Researcher: The target is a bacterial PaaI family thioesterase: MNVTEVQEFLDTEFPQMNHGGKTFSIESVRPRGAVVRMQYHDRHIRPGGTISGPSMMALADYAMYVALLAGLGPVALAVTTNLSINFLRKPGPRDMLADCEVMKLGSRLAVGEVRLTSEGSDEIVAHVVCTYAIPPEK

The starting design is an 81-residue minibinder: MLTEKEAQELLEELAKTQPVTEEDYAEKAREAMGLLLPLFAYYEGKGDSSFKVVFEFDSGKKTTLQFTANYLDEEWFDDNQ

Here is the predicted structure of the unmutated complex.
């Protein structure tokens, strides 16, 4: 699926992801990857501009799902089974980019790696390894 | 906003409602993800954490949902000391 197709699928199947306005946007997709942006919002963050750890986890999980949709097509039942995040550096007060690469795509499991960076820097803020369960086709 | 205790109790209750199909599991796993975020927020910067939920199907098959956070950033400890 391309960016437009993935976005339309998410809007149809998971309208709740737009709750409170859009925070995530899909920058690009490829057969085994995706780049997703998380918008920085001053109103949601304490003075000092620190993006929370839970927000970074959600971004990484979202990027992995986007990458799977792009490569596999509409897999509404694919779901995270494992996520490990290493926080390597505090994020800056800027948008964050998540670059997901699918390292293994099996029939029932996918394993991906997500690198989170602050916009304008190529230094990794967090490194994520995640696993999705892919249900069998009916 | 959920407290740590409230999120933990809801995860335990969710685990008791065992999935019978992979569709049930997918919905329960997404609910569990929503409950795990408040738990990780409580532990943010306090140390490493790991959370696990085990689901059992009618067949007796088990599947584990696990989330882990590690703080490996020296800057979490001091910016100016």
């Amino acid at each position: 699926m391309n960016v437009t197709e993935v976005q339309e699928f998410l809007d149809t199947e998971f309208p709740q992801m737009n709750h409170g306005g859009k925070t995530f946007s899909i920058e690009s997709v490829r057969p085994r990857g995706a780049v997703v942006r998380m918008q920085y919002h001053d109103r949601h963050i304490r003075p000092g501009g620190t993006i929370s750890g839970p927000s970074m986890m959600a971004l990484a999980d979202y990027a992995m799902y986007v990458a799977l949709l792009a490569g596999l097509g509409p897999v509404a039942l694919a779901v995270t089974t494992n996520l490990s995040i290493n926080f390597l550096r505090k994020p800056g007060p800027r948008d964050m980019l998540a670059d997901c690469e699918v390292m293994k795509l099996g029939s029932r499991l996918a394993v991906g790696e997500v690198r989170l960076t602050s916009e304008g820097s190529d230094e990794i803020v967090a490194h994520v390894v995640c696993t999705y369960a892919i249900p069998p086709e009916k | 906003m959920l407290t740590e205790k409230e999120a933990q109790e809801l995860l335990e209750e969710l685990a008791k409602t065992q999935p019978v199909t992979e569709e049930d599991y997918a919905e329960k796993a997404r609910e569990a993800m929503g409950l795990l975020l408040p738990l990780f927020a409580y532990y943010e910067g306090k140390g490493d954490s790991s959370f696990k939920v085990v689901f059992e199907f009618d067949s007796g098959k088990k599947t584990t949902l696990q989330f882990t956070a590690n703080y490996l950033d020296e800057e979490w400890f001091d910016d100016n000391q």

Where do they meet?

Modeller: The binder's second strand pairs, backbone to backbone, with the target strand running from Thr81 to Phe87. Its second helix lies across target Val79, Phe14, Pro54 and Met57. Every structure and binding effect here is a computed prediction, and none is an experimental finding.

Researcher: Call the best design so far the template. True or false: valine in place of Tyr25, with alanine in place of Asp73, would favor binding.

Modeller: False; the pair is predicted to disfavor it. Binder Tyr25 rests on target Val79 and Thr81, while binder Asp73 touches the target from Phe87 to Lys90. Smaller side chains may cover those patches less well, but the mutant has no reliable pose to check.

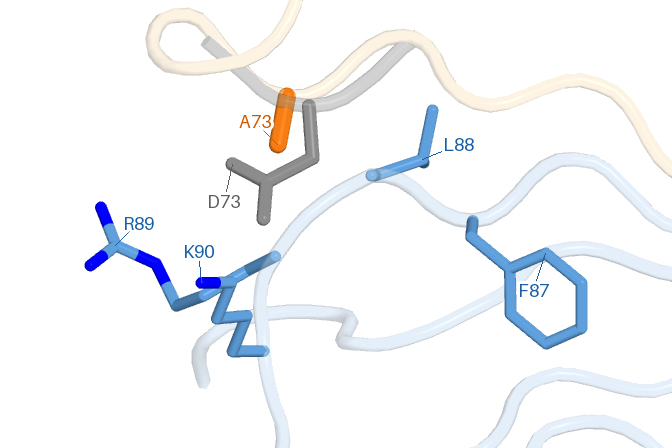
Alanine (orange) in place of binder Asp73 (gray), with target Phe87, Leu88, Arg89 and Lys90 in blue. Here and below, any dashes link polar atoms that lie close in one sampled model; only those that persist from model to model count as bonds in the text.

Researcher: Any binding penalty from methionine in place of Asp73, on its own?

Modeller: Yes, a predicted penalty. Aspartate's negative charge plausibly suits the neighborhood of target Arg89 and Lys90 better than a nonpolar side chain does. Where the methionine would sit is uncertain.

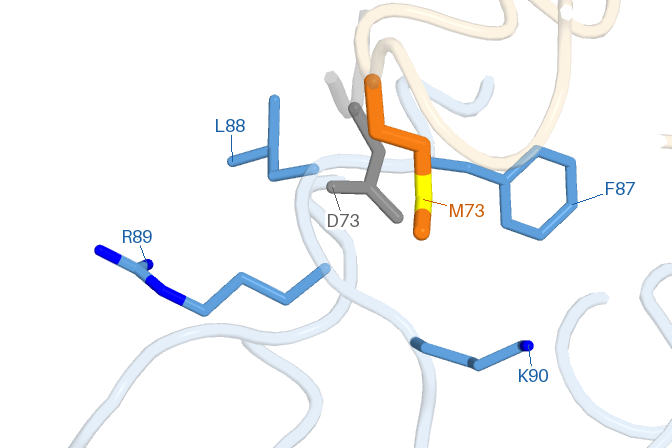
Methionine in place of binder Asp73, with target Phe87, Leu88, Arg89 and Lys90.

Researcher: Should I expect aspartate in place of Ala41 to boost binding?

Modeller: Yes, a boost is predicted, and this mutant becomes the template. Ala41, on the binder helix, only grazes target Pro54. Aspartate sits against that proline and forms a salt bridge with target Arg46. The new charge pair seems to outweigh the loss of binder Asp73's hydrogen bonds to the target backbone.

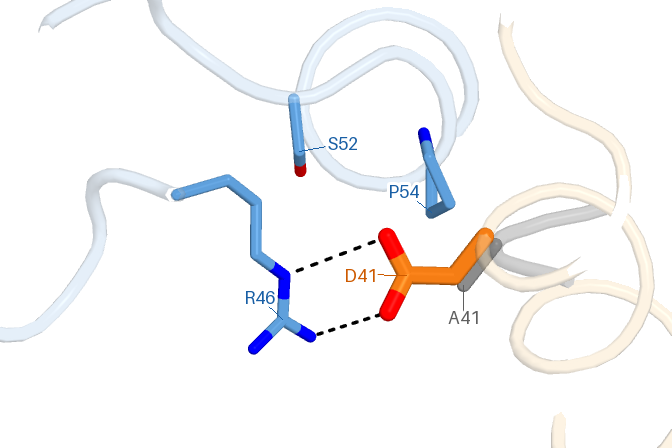
Aspartate in place of binder Ala41, with target Arg46, Ser52 and Pro54.

Researcher: Is leucine in place of Phe40, with phenylalanine in place of Tyr71, an upgrade over the template?

Modeller: No, it's a large predicted downgrade, with no dependable pose. Binder Phe40 lies against target Met57, and binder Tyr71 against target Phe87. One substitution removes an aromatic ring and the other a hydroxyl, and their effects can't be separated.

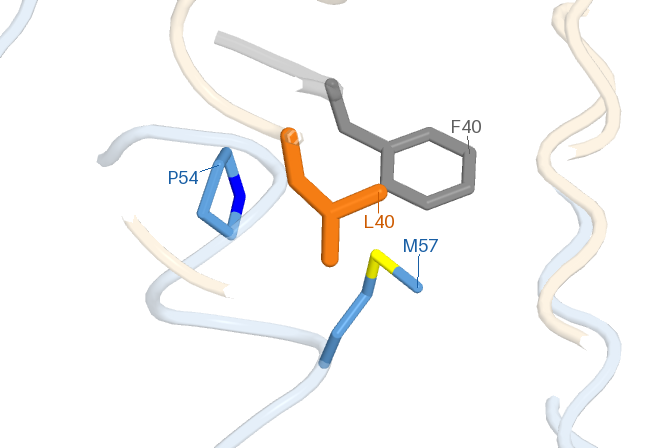
Leucine in place of binder Phe40, with target Pro54 and Met57.

Researcher: True or false: methionine in place of Phe40 would favor binding.

Modeller: False; it's predicted to disfavor binding. Methionine still reaches target Met57, so the contacts alone don't explain the decline. A broad, rigid ring may fit this hydrophobic patch better than a flexible chain.

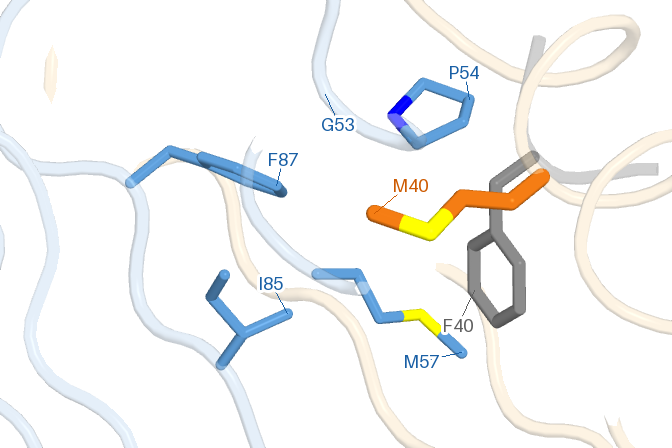
Methionine in place of binder Phe40, with target Pro54, Met57, Ile85 and Phe87.

Researcher: Any penalty from glutamate in place of Gln66, with glutamine in place of Phe67?

Modeller: Yes, a heavy predicted penalty, and the binder's placement becomes unclear. Binder Gln66 pairs through its backbone with target Thr81 and Leu83, while binder Phe67 nestles against target Met57, Thr80 and Leu83. A polar amide probably suits that greasy patch poorly, though the new charge next door could also contribute.

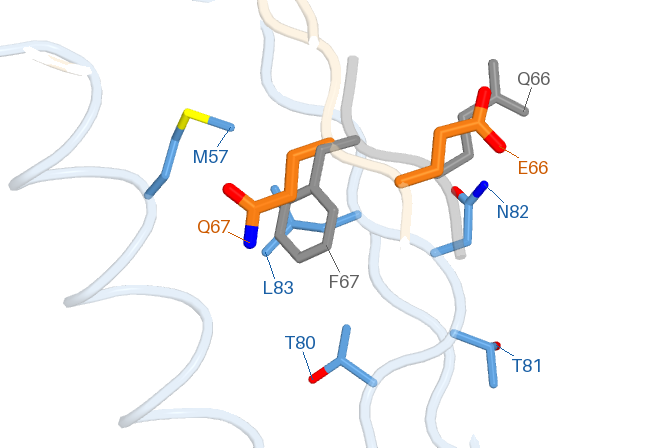
Glutamate and glutamine in place of binder Gln66 and Phe67, with target Met57, Thr80, Thr81, Asn82 and Leu83.

Researcher: Should I expect a boost from alanine in place of Asn70, with aspartate in place of Trp76?

Modeller: No, expect a steep decline. Binder Asn70 hydrogen-bonds to target Asn86, and Trp76, in a binder loop, leans on target Phe87 and Lys90. Alanine lacks the bonding amide and aspartate lacks the broad ring. Either loss could matter, and there is no trustworthy pose to consult.

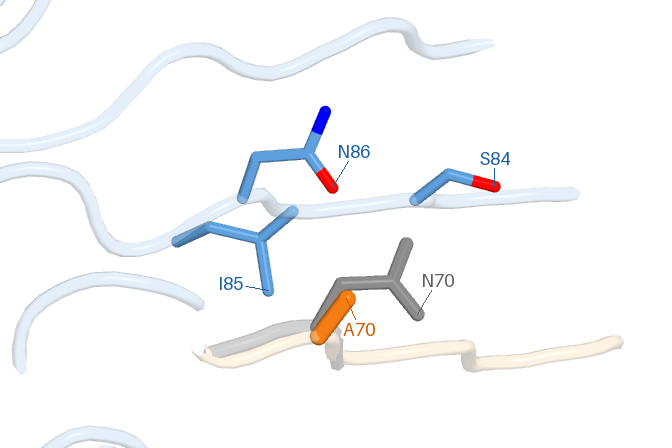
Alanine in place of binder Asn70, with target Ser84, Ile85 and Asn86.

Researcher: Is glutamate in place of Asp41 an upgrade?

Modeller: No, it's a predicted downgrade. The charge is the same, but glutamate is one carbon longer. Aspartate's reach may be better for meeting target Arg46 while staying against Pro54, although the mutant's geometry is too uncertain to confirm that.

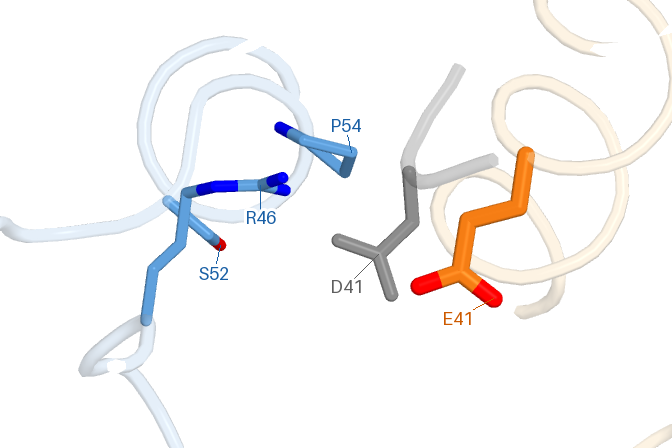
Glutamate in place of binder Asp41, with target Arg46, Ser52 and Pro54.

Researcher: True or false: valine in place of Leu37 would favor binding.

Modeller: True, as modelled, so Val37 joins Asp41 in the template. The leucine presses on target Met57 and Ala58, whereas valine just brushes target Pro54. Meanwhile binder Met33 shifts from target Asp61 to Thr80. Less direct contact doesn't explain a gain, but perhaps the smaller side chain lets the helix settle more comfortably.

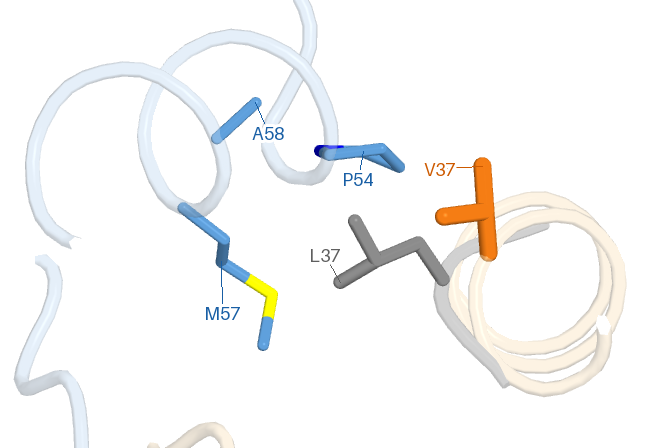
Valine in place of binder Leu37, with target Pro54, Met57 and Ala58.

Researcher: Any penalty from leucine in place of Thr68, with asparagine in place of Tyr71?

Modeller: Yes, a large one is predicted, and no clear binding arrangement emerges. Binder Thr68 pairs with the backbone of target Leu83 and Ile85 and touches Ser84. The mutant gives up both a beta-branched residue, well suited to strands, and the ring lying on target Phe87. Either could be responsible.

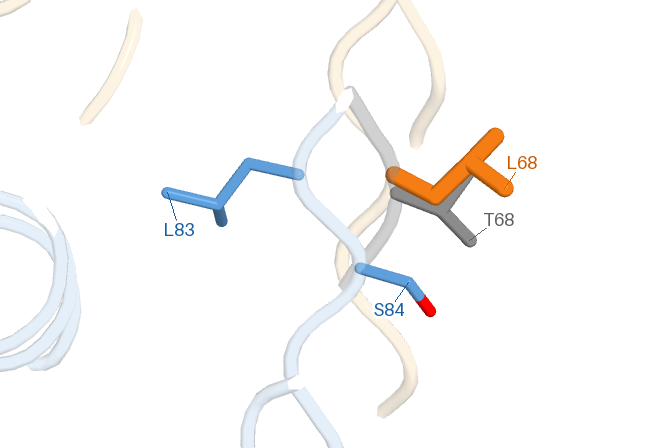
Leucine in place of binder Thr68, with target Leu83 and Ser84.

Researcher: Should I expect aspartate in place of Glu44 to boost binding?

Modeller: No, expect a decline. Glu44, in a binder loop, forms a salt bridge with target Arg46 and a hydrogen bond to the backbone of target Gly53. Aspartate keeps both and also lies against Arg46 and Pro54, but binder Glu75 loses its backbone hydrogen bond to target Lys90. The shorter side chain may tug the binder out of position.

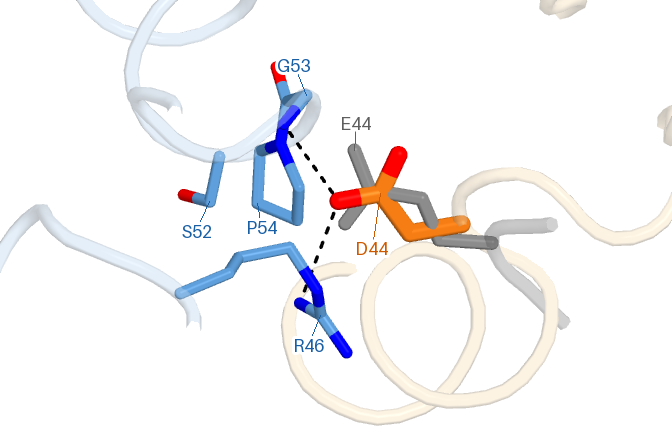
Aspartate in place of binder Glu44, with target Arg46, Ser52, Gly53 and Pro54.

Researcher: Is valine in place of Ala29, with methionine in place of Phe67, an upgrade?

Modeller: Yes, a large predicted upgrade, and both enter the template. Valine meets target Val79 as alanine does, with more nonpolar surface to offer. Methionine lies against target Met57 and Leu83, where the phenylalanine touches Thr80 and Leu83, and binder Leu65 now reaches target Thr80. A snugger hydrophobic fit is plausible, but neither substitution can take the credit alone.

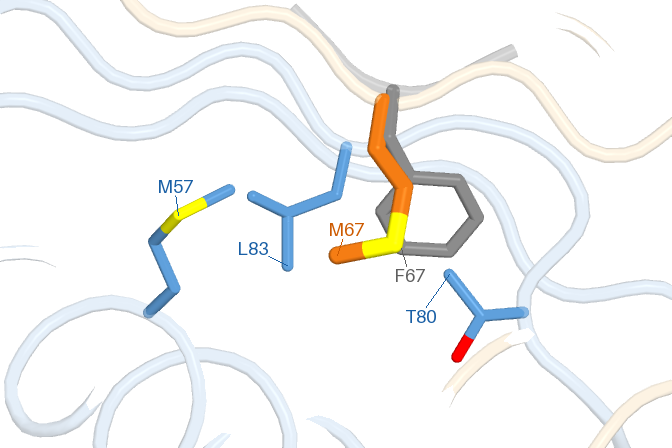
Methionine in place of binder Phe67, with target Met57, Thr80 and Leu83.

Researcher: True or false: proline in place of Met33 would favor binding.

Modeller: False; it's predicted to disfavor binding strongly. Binder Met33 rests on target Thr80, while proline makes no lasting contact. Proline also lacks the backbone hydrogen a helix needs, so it probably distorts this one. Added contact between binder Asn70 and target Asn86 doesn't compensate.

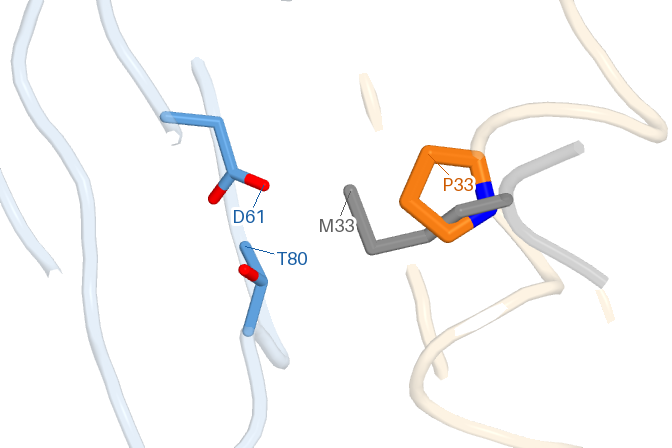
Proline in place of binder Met33, with target Asp61 and Thr80.

Researcher: Any penalty from lysine in place of Arg30, with leucine in place of Ala69?

Modeller: Yes, a severe computed penalty. Binder Arg30 lies on target Phe14 and Val79 and hydrogen-bonds to the backbone of Ala76 and Ala78. Lysine retains only Phe14 and Ala78. Binder Ala69 skims target Ile85 and Phe87, whereas leucine presses on both, plus Pro54 and Met57. Binder Phe40 and Asp73 gain contacts too, so more contact need not mean a better fit. The cause could be the loss of arginine's forked bonding group, crowding by leucine, or both.

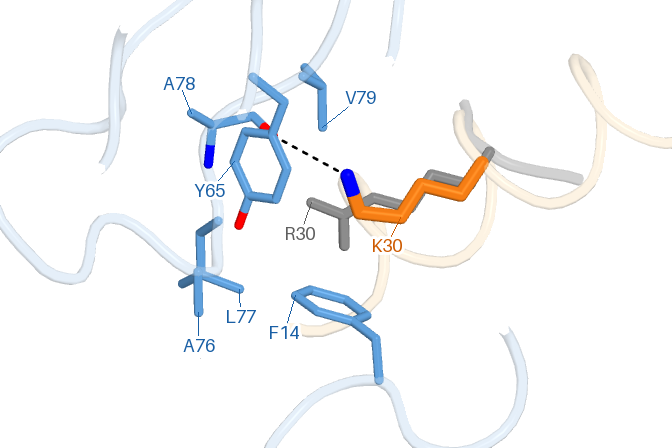
Lysine in place of binder Arg30, with target Phe14, Ala76, Ala78 and Val79.

Researcher: Should I expect threonine in place of Glu75 to boost binding?

Modeller: No, expect essentially no change, and the template keeps Glu75. The glutamate hardly reaches target Lys90. Threonine hydrogen-bonds to it, but through the backbone, which suggests that this side chain matters little.

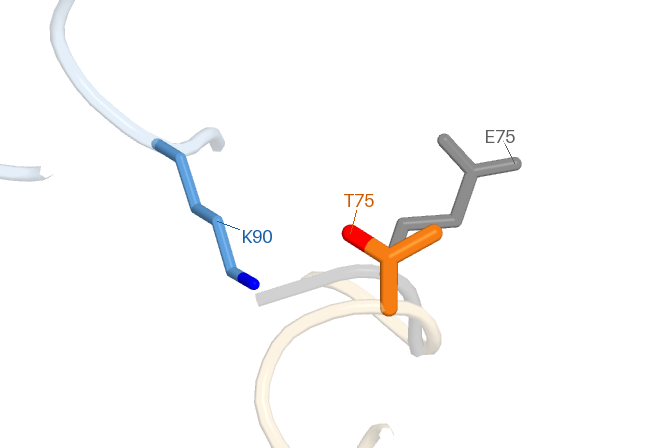
Threonine in place of binder Glu75, with target Lys90.

Researcher: Is phenylalanine in place of Val29 an upgrade?

Modeller: No, it's a large predicted downgrade. The ring still meets target Val79, and binder Tyr25 gains a hydrogen bond to the backbone of target Leu77, but binder Trp76 comes away from target Lys90. The ring may be too bulky for the gap, shifting the whole binder.

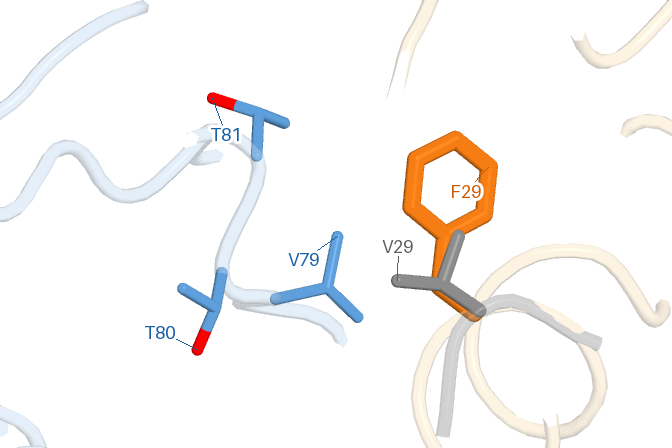
Phenylalanine in place of binder Val29, with target Val79, Thr80 and Thr81.

Researcher: True or false: arginine in place of Glu44, with aspartate in place of Trp76, would favor binding.

Modeller: False; predicted binding is far weaker. Neither new side chain keeps a steady hold on the target. Arginine puts a like charge where glutamate pairs with target Arg46, and aspartate gives up tryptophan's spread across target Phe87, Arg89, Lys90 and Pro91. Binder Met67 also leaves target Met57, though binder Val37 and Asp41 settle onto target Pro54. Both substitutions plausibly hurt, in unknown shares.

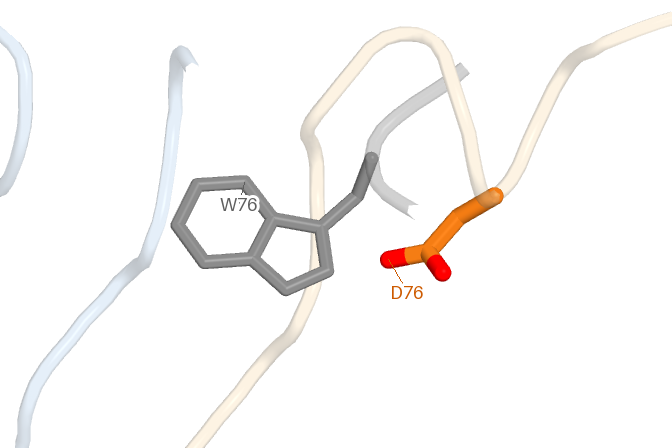
Aspartate in place of binder Trp76, with the old binder laid onto the new pose and no target residue near enough to draw.

Researcher: Any penalty from threonine in place of Asn70, with glutamine in place of Phe77?

Modeller: None is predicted, and no bonus either, so the template stands. Threonine keeps the backbone pairing with target Ile85 and Phe87 but drops the hydrogen bond to Asn86. Glutamine loses only a glancing touch on target Lys90. Unless the effects cancel, both contacts look dispensable.

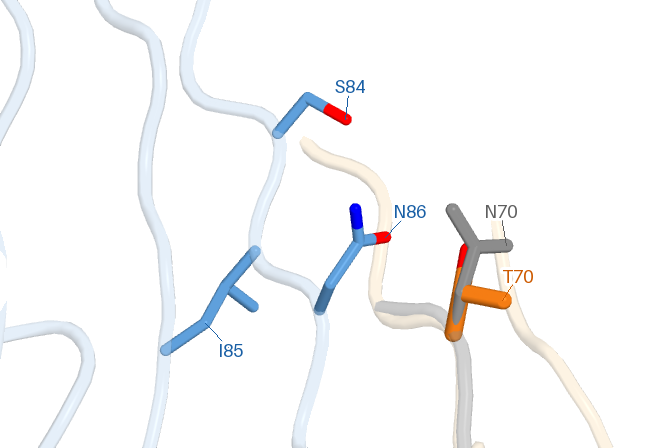
Threonine in place of binder Asn70, with target Ser84, Ile85 and Asn86.

Researcher: Should I expect a boost from tryptophan in place of Val29, with valine in place of Thr68?

Modeller: No, expect a sharp decline, with the pose left in doubt. Tryptophan is even larger than phenylalanine, so crowding at target Val79 is a reasonable guess. Valine also removes a hydroxyl beside target Ser84, which may add to the cost.

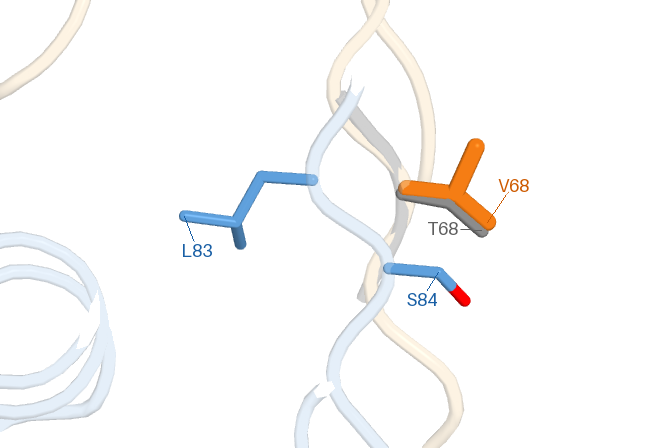
Valine in place of binder Thr68, with target Leu83 and Ser84.

Researcher: Which design comes out best overall?

Modeller: The one carrying valine in place of Ala29, valine in place of Leu37, aspartate in place of Ala41 and methionine in place of Phe67. It is predicted to bind far better than the start, and its interface is modelled with confidence.

Its sequence is: MLTEKEAQELLEELAKTQPVTEEDYAEKVREAMGLLVPLFDYYEGKGDSSFKVVFEFDSGKKTTLQMTANYLDEEWFDDNQ

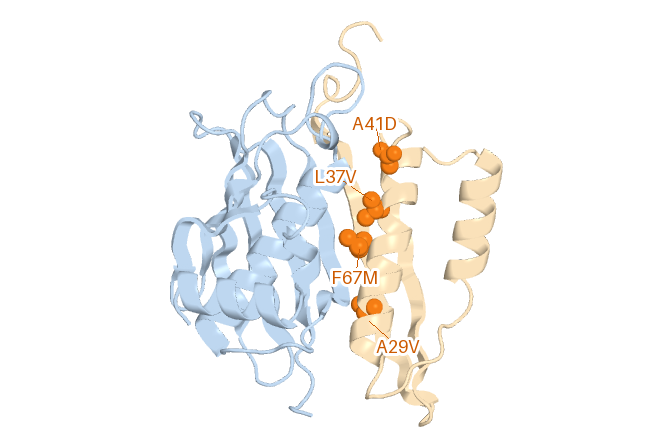
The whole final complex, with the target pale blue, the binder pale orange and the side chains that differ from the start as orange spheres.

Researcher: So what does this target want from a binder?

Modeller: The predictions favor a binder strand whose positions 66, 68, 70 and 72 pair with the target backbone from Thr81 to Phe87, alongside hydrophobic side chains of carefully matched size. On the binder, that means valine at 29 together with methionine at 67, valine over leucine at 37, methionine at 33 and phenylalanine at 40.

They also favor acids near target Arg46, with aspartate at binder position 41 and glutamate at 44, though only Glu44 keeps a steady salt bridge in the final complex. Binder Arg30 on the target's loop backbone, and Tyr71 and Trp76 around target Phe87, look worth keeping, although each is changed only alongside another residue. Binder positions 70, 75 and 77 appear to tolerate some polar replacements.

The predictions argue against large rings at binder position 29, proline at 33, a nonpolar residue at 73 and swapping one acid for the other at 41 or 44. Less directly, they also warn against a polar side chain at 67 and a positive charge at 44.